Designing a nanobody against an HxlR family transcriptional regulator

A tryptophan on one of the target's helices marks this site, with two leucines nearby and a mixture of acidic and basic side chains beyond them. The target is an HxlR family transcriptional regulator, and the binder is a nanobody. Every structure here is a computed model, and every effect on binding is predicted from those models, not measured.

Target sequence: MTRLRAQDTNVCGVTAAIAVIDGKWKTSLLWLLESGPHRPGELRRRLPGISEKVLTQALREMEADGLVDREVHDVVPPKTVYSLTAHGRELSELLGPLSDWGHRRLDRLTEAAAAS

Starting nanobody: QVQLVESGGGLVQAGGSLKVSCAASGRTLEYYNVAWFRQAPGKEREFVSGIDMFGITYYADSVKGRFTISRDNTKNTVSLQMDSLKPEDTAVYYCAARHGGGRLLRNPNKLNYWGQGTQVTVSS

In silico complex, binder last:
């Protein structure tokens, strides 16, 4: 899913929403960040299988989309902390009902496979 | 549809320990956030502890340091180890679950699936 740009605002609202949760990790990052601010290392440890490069790219895209804030604390050593914005929290909450629908879909697929 | 069944309740002396477990069937708990609530007679259900799908844990102040929540996705269970039990811990303990992020685990009205409960009684 290609990220939307400012010149692409003449699209359906669902298309705009789907564009910001592309890839395998952004919904998990939204939900993980509901627990509060996290450093990148903790995010990586809590998401087994994500590489540092993929995590960094996902977080940059989410920051550019206004879903997360990045804060660099001026301490020694410097520490970077990510947290949800109000916009990101709103989207995170809307994903709950969508996940419920997705789980019912998985039930249908399992039943169809068993019947074949 | 996930079905939750608690086990491990019983009678124990003050200062003792119990472990209650929440087993799920119908679907893996791997993608669920799970919370324990308790309800004493004549009182509202109150949040005890929770664990989100990423393993982040939450505790009510009254149980922090005494209770430990854990999950075992291979056994499809969430457990609550309760140490240093007090008579005030006496209640029916319920497990409950929801999809999404863990922020709403403290609100019983936001949990979609509930077990039948297990009684914990702490005698003086």

Numbering runs sequentially along each chain and follows no antibody scheme. At the start, the binder's CDR1 loop lies by target H103 and D107, CDR2 covers the patch around W31, and CDR3 reaches from E34 to D100. Each candidate makes several replacements in the parent, the best binder so far.

1. What happens with Y58D, G101M and R103W? Binder Y58 grazes target S35, and G101 grazes W31 and E34. Binder R103 lies against target E34 and R89, hydrogen bonds to E34 through its backbone and forms a salt bridge with E93. The candidate ranks far worse, so the starting design remains the parent. No reliable binding arrangement emerges. Losing the salt bridge or crowding the glycine's position could be responsible.

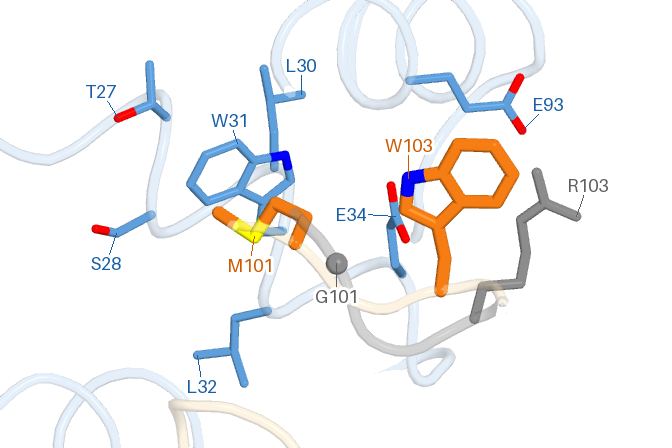
R103W and G101M near target W31, E34 and E93, with old side chains in gray, new ones in orange and target residues in blue. Here and below, any dashes link polar atoms that lie close in one sampled model; a bond that most other predictions lack is treated as absent in the text.

2. How does the binder respond to Y58F, H99S and L104Y? Binder Y58 brushes target S35, while L104 has no steady partner. Binder H99 rests against target S99, D100 and H103, hydrogen bonding to the last. Predicted affinity increases, and this candidate becomes the parent. F58 now packs against target S35, binder S99 hydrogen bonds to D100, and Y104 both touches and hydrogen bonds to E93. The unchanged binder Y32 gains packing and a hydrogen bond with target H103, perhaps using room the histidine has vacated. Any of these gains may contribute.

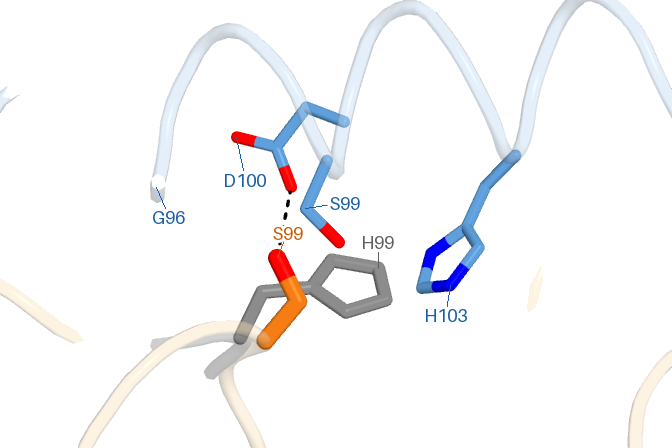
Binder H99S beside target G96, S99, D100 and H103.

3. What follows from M53L, G102A and N109D? Binder M53 sits against target W31, the G102 backbone hydrogen bonds to E34, and N109 makes no lasting contact. The candidate ranks about the same, and the parent is kept. L53 only skims W31, A102 preserves the backbone bond, and D109 stays out of contact. Binder R103 adds a hydrogen bond to the backbone of target R89, so small gains and losses may cancel.

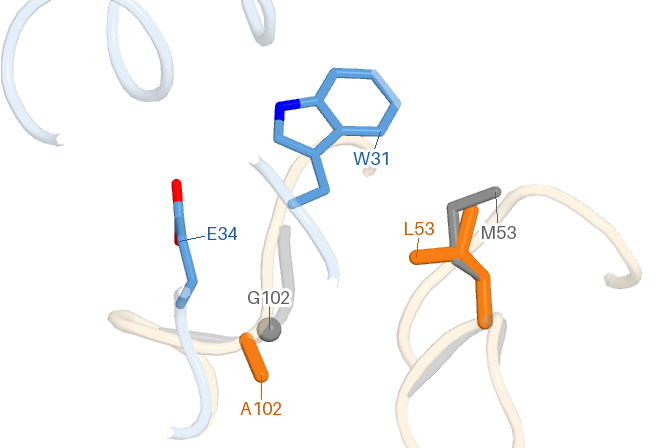
G102A and M53L with target W31 and E34.

4. Where do T28S, N33D and N112S leave the design? Binder T28 and N33 have no steady target contact, and N112 just reaches target D100. This candidate ranks worse and is dropped. The new residues engage the target as little as the old ones. Elsewhere, binder S99 gains a hydrogen bond to target S99, while binder G55 loses its backbone bond to R46. An indirect shift of the loops is possible, but the contacts do not identify the cause.

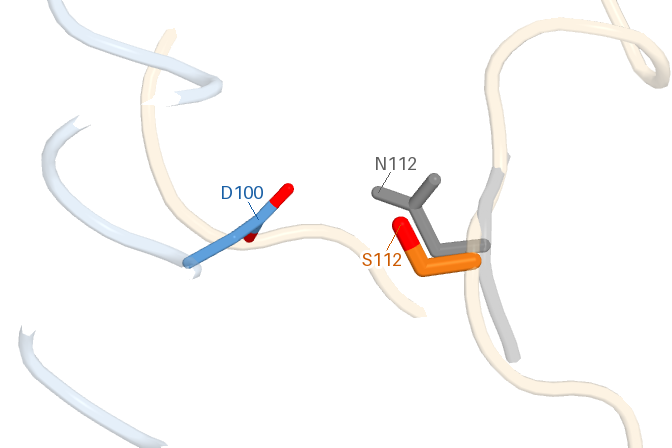
N112S next to target D100.

5. What is the effect of D52E, F54D and Y104N? Binder D52 lightly touches target S35, and Y104 packs and hydrogen bonds with E93. Binder F54 nestles among target S28, W31, L32 and L47, with its backbone bonded to R46. Predicted affinity decreases sharply, and the parent stands. The model cannot place this candidate with confidence. Burying a carboxylate in a largely hydrophobic patch is probably costly, although the other replacements may share the blame.

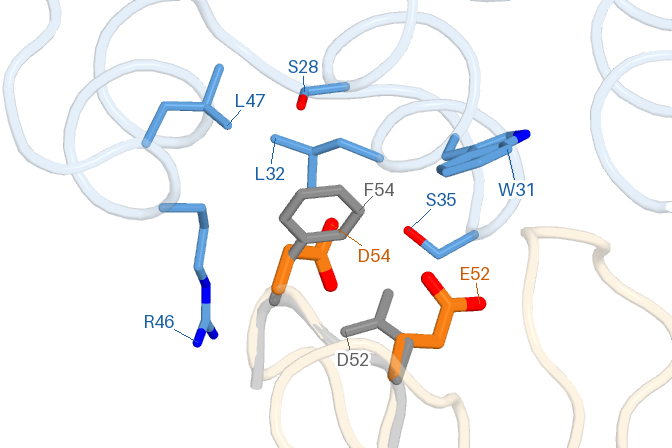
F54D and D52E among target W31, L32, S35 and L47.

6. How do L29I, M53P, R103A and N109D fare together? Binder L29 and N109 lack steady contacts, M53 leans on target W31, and R103 engages E34, R89 and E93. The candidate ranks worse and is not kept. P53 loses W31. A103 retains the backbone bond and packing with E34, but gives up R89 and the E93 salt bridge. Either loss could matter, and proline may also constrain CDR2.

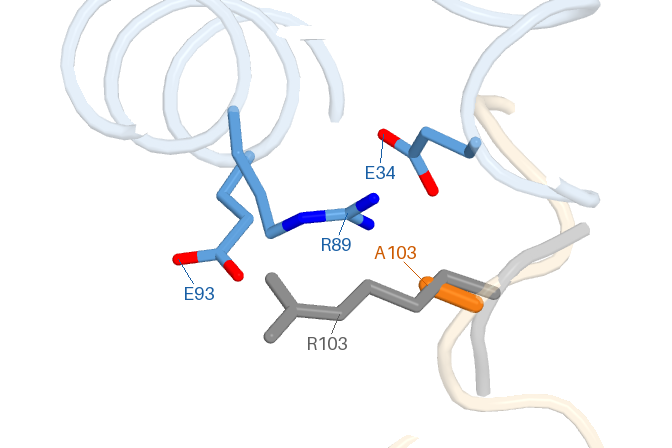
R103A with target E34, R89 and E93.

7. What comes of F58T, G100M and Y104N? Binder F58 rests on target S35, G100 grazes W31 and G96, and Y104 hydrogen bonds to E93. Ranking far worse, the candidate is set aside. Its placement is too uncertain to assign contacts. Methionine may not fit where glycine passes close to the target's helices, and two aromatic contacts are removed at the same time.

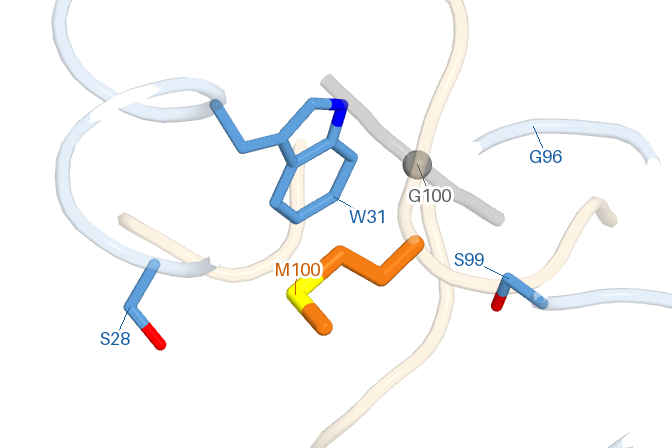
G100M near target S28, W31, G96 and S99.

8. What do Y32T, I56H, R103D and Y104Q do to the interface? Binder Y32 holds target H103, and I56 lies against L32, S35 and R46. Binder R103 and Y104 both engage target E93, with R103 also on E34 and R89. There is a large decrease in predicted affinity, so the parent is unchanged. No dependable complex is modelled. An aspartate near E34 and E93 would plausibly be repelled, though all four replacements disturb existing contacts.

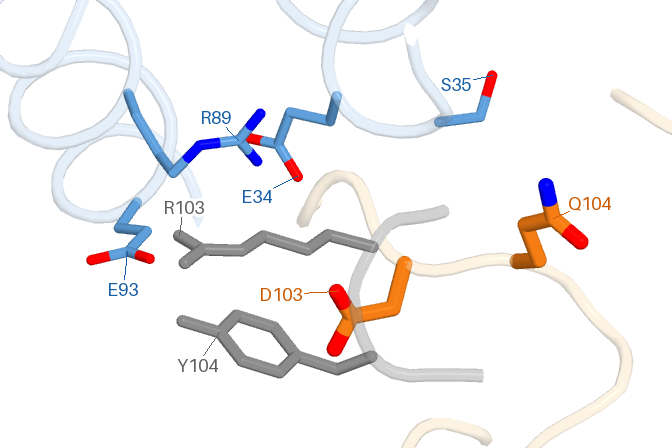
R103D and Y104Q beside target E34, R89 and E93.

9. How does a candidate with F54E, F58Y and R103H compare? Binder F54 occupies the patch around target W31, F58 meets S35, and R103 spans E34, R89 and E93. It ranks far worse than the parent and is discarded. The model finds no convincing fit. Since the starting design accommodates tyrosine at 58, the likelier causes are the charge at 54 and the loss of arginine's reach and charge at 103.

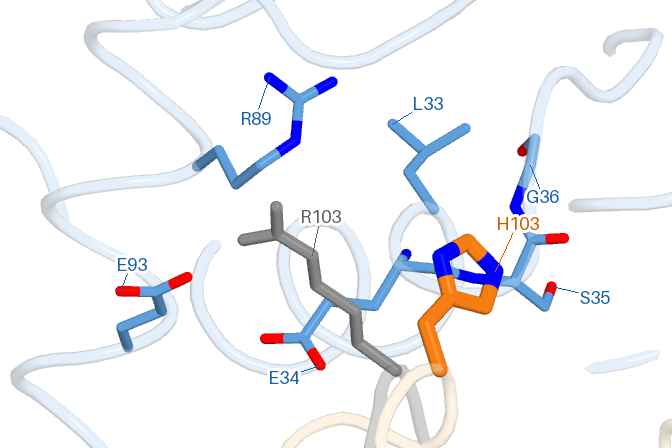
R103H near target E34, S35, R89 and E93.

10. What results from Y32H, I56P and Y104N? Binder Y32 and Y104 pack and hydrogen bond with target H103 and E93 respectively, while I56 touches L32, S35 and R46. Predicted affinity decreases greatly, and none of these replacements is carried forward. The new contacts cannot be established. Proline may distort CDR2 just as the shorter side chains weaken the hold of the other loops.

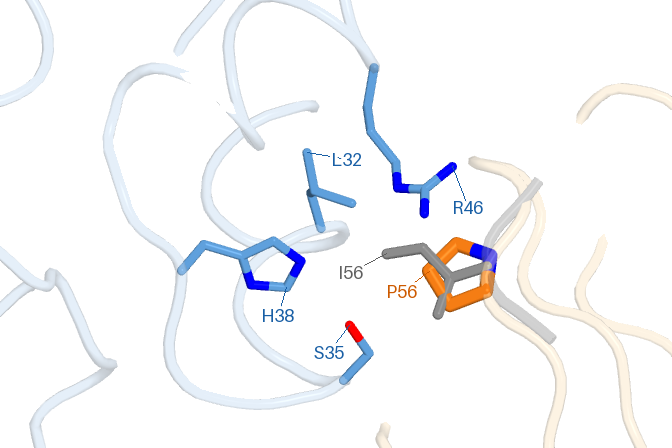
I56P with target L32, S35, H38 and R46.

11. Where does the combination of R27H, I56W, G100F and R103G rank? Binder R27 contacts target H103 and forms a salt bridge with D107, and I56 touches L32, S35 and R46. Binder G100 skims target W31 and G96, and R103 meets E34, R89 and E93. It ranks far worse, leaving the parent in place. With no trustworthy model of the complex, the explanation is tentative: both arginine salt bridges are removed, while large rings enter spaces that may be too small.

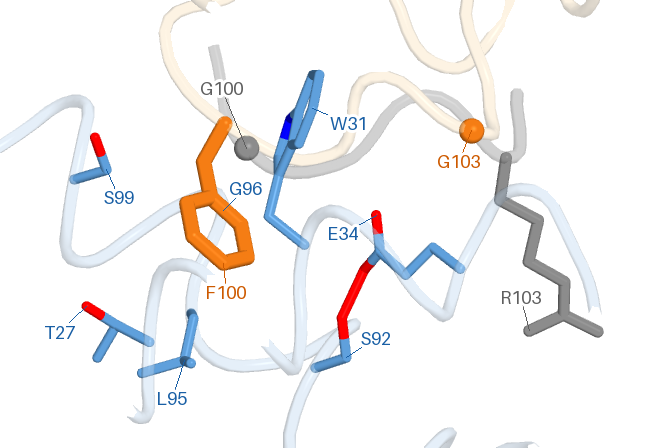
G100F and R103G near target W31, E34, L95 and G96.

12. What changes with L29I, Y104F and N112S? Binder L29 has no steady partner, Y104 packs and hydrogen bonds with target E93, and N112 brushes D100. The candidate ranks better and takes over as parent. F104 keeps the packing without the hydrogen bond, I29 stays out of contact, and S112 still brushes D100. Binder K110 gains a salt bridge with E93, which may compensate for the missing hydroxyl. No single replacement can be credited.

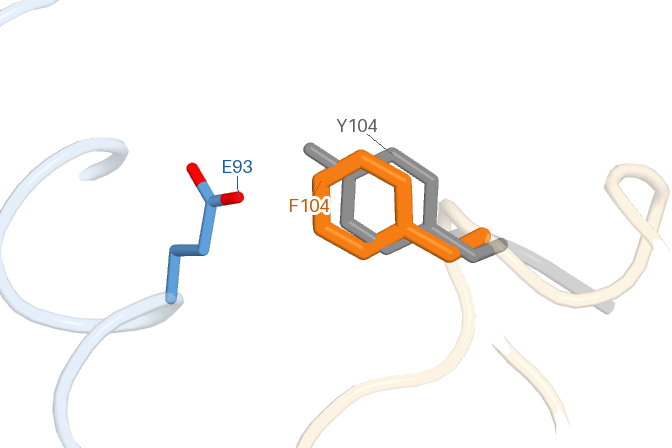
Y104F beside target E93.

13. How do R27H, G55W and I56H affect the design? In this parent, binder R27 lies on target H103 and L106 and pairs with D107. The binder's G55 backbone bonds to target R46, and I56 touches L32 and S35. Predicted affinity decreases steeply, and the parent is retained. H27 has a hydrogen bond to D107 in place of the salt bridge, and W55 only grazes R46. H56 packs against L32, S35 and R46 and hydrogen bonds to S35 and H38, yet binder F58 loses S35 and K110 loses E93. The added bonds apparently cannot repay these losses.

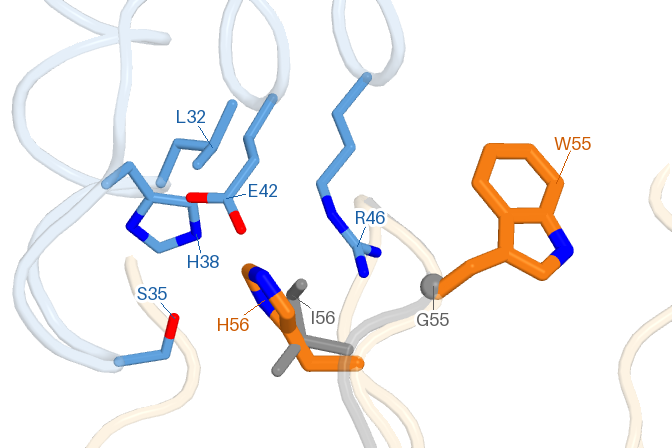
I56H and G55W among target L32, S35, H38 and R46.

14. What happens when F54E, G101K, G102H and F104Y are combined? Binder F54 sits in the target's W31 patch, G101 grazes W31 and E34, the G102 backbone bonds to E34, and F104 rests on E93. The result ranks far worse and is not adopted. Its position on the target is unresolved. Tyrosine at 104 has already served in a parent, so suspicion falls on the charge at 54 and the bulk replacing the glycines.

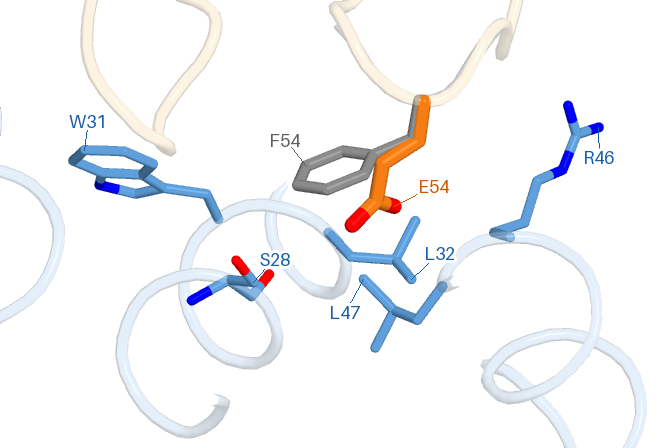
F54E with target S28, W31, L32, R46 and L47.

15. What do R27E, Y32N and F54L bring about? Binder R27 pairs with target D107, Y32 holds H103, and F54 contacts S28, W31, L32 and L47. The parent stays, because predicted affinity decreases by a wide margin. No clear binding mode appears. Glutamate could repel D107, asparagine lacks tyrosine's ring, and leucine may fill the hydrophobic patch less fully, but these effects cannot be separated.

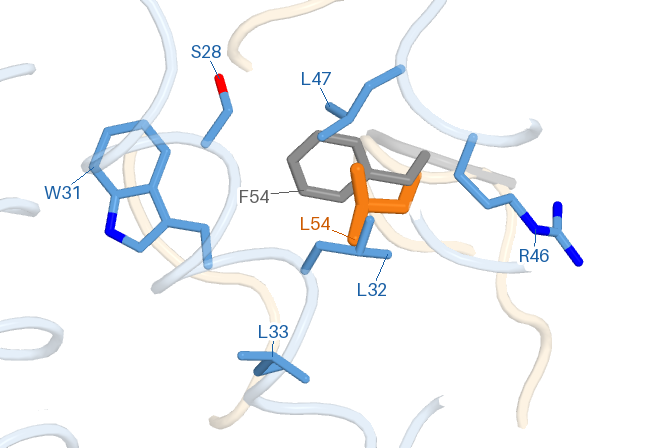
F54L near target S28, W31, L32 and L47.

16. How does the design fare with M53F, F54T, I56L and S112I? Binder M53, F54 and I56 together cover target S28, W31, L32, S35 and L47, while S112 just reaches D100. This candidate ranks far worse and is left behind. The model cannot settle on a placement. No charge is introduced, which suggests that side-chain size and shape matter in CDR2, with the lost F54 ring a plausible cause.

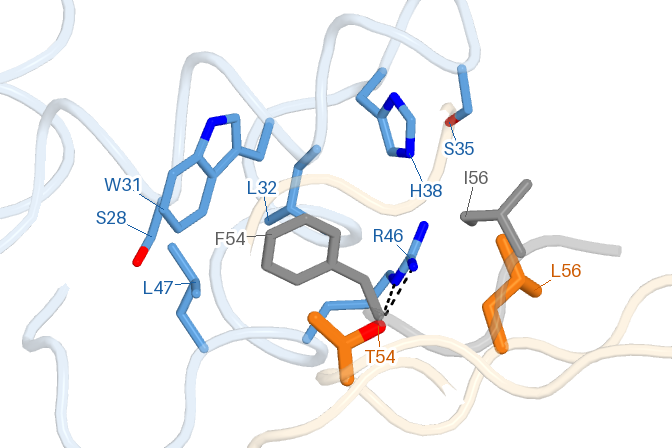
F54T and I56L among target W31, L32, S35 and L47.

17. What follows from N33S, M53L, G102A and F104Y? Binder N33 makes no steady contact, M53 rests on target W31, the G102 backbone bonds to E34, and F104 lies against E93. Predicted affinity increases, and all four replacements are kept. S33 remains out of contact, L53 packs against W31, A102 keeps its bond and adds contact with S35, and Y104 regains the E93 hydrogen bond. Target E34 also gains a salt bridge from binder R98 and a backbone bond from G101, while binder S99 settles against G96. A better seated CDR3 is a reasonable inference. M53L and G102A bring no net gain in candidate 3, so their effect may depend on the accompanying residues.

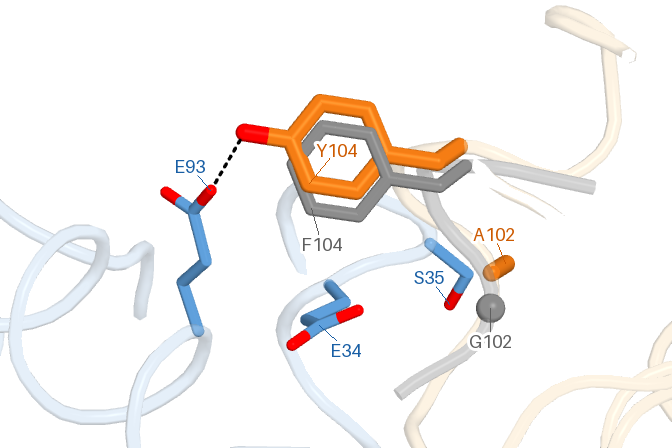
G102A and F104Y beside target E34, S35 and E93.

Candidate 17 is the best design overall, ranking far better than the start and having a confidently predicted interface. It carries L29I, N33S, M53L, Y58F, H99S, G102A, L104Y and N112S.

Final nanobody: QVQLVESGGGLVQAGGSLKVSCAASGRTIEYYSVAWFRQAPGKEREFVSGIDLFGITFYADSVKGRFTISRDNTKNTVSLQMDSLKPEDTAVYYCAARSGGARYLRNPNKLSYWGQGTQVTVSS

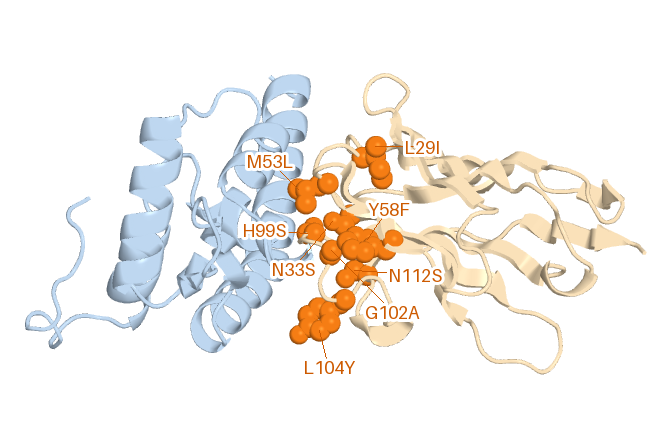
The whole final complex, with the target in pale blue, the binder in pale orange and side chains that differ from the start as orange spheres.

The predictions favor a hydrophobic CDR2 over the target's W31 patch. Binder F54 is at its center, supported by leucine or methionine at 53, glycine at 55, isoleucine at 56 and phenylalanine at 58. Every candidate that replaces F54 or I56 ranks far worse, although each also carries other replacements.

In CDR3, the favored pattern is small residues from 99 to 102, with serine at 99 bonding to target D100 and the backbone of 101 to 103 bonding to E34. Alanine fits at 102. Binder R98 and K110 supply positive partners for target E34 and E93. Arginine is preferred at 103, where it packs against E34 and R89, though its E93 salt bridge is absent from the final model. Position 104 suits an aromatic ring against E93, and both tyrosine and phenylalanine appear in improved candidates. In CDR1, the models favor R27 for target D107 and Y32 for target H103.

The changes to avoid, judging from replacements made in groups, are acidic residues at binder positions 27, 54 and 103, proline at 53 or 56, bulky side chains at 55 or 100 to 102, and small polar residues in place of the rings at 32, 54, 58 and 104.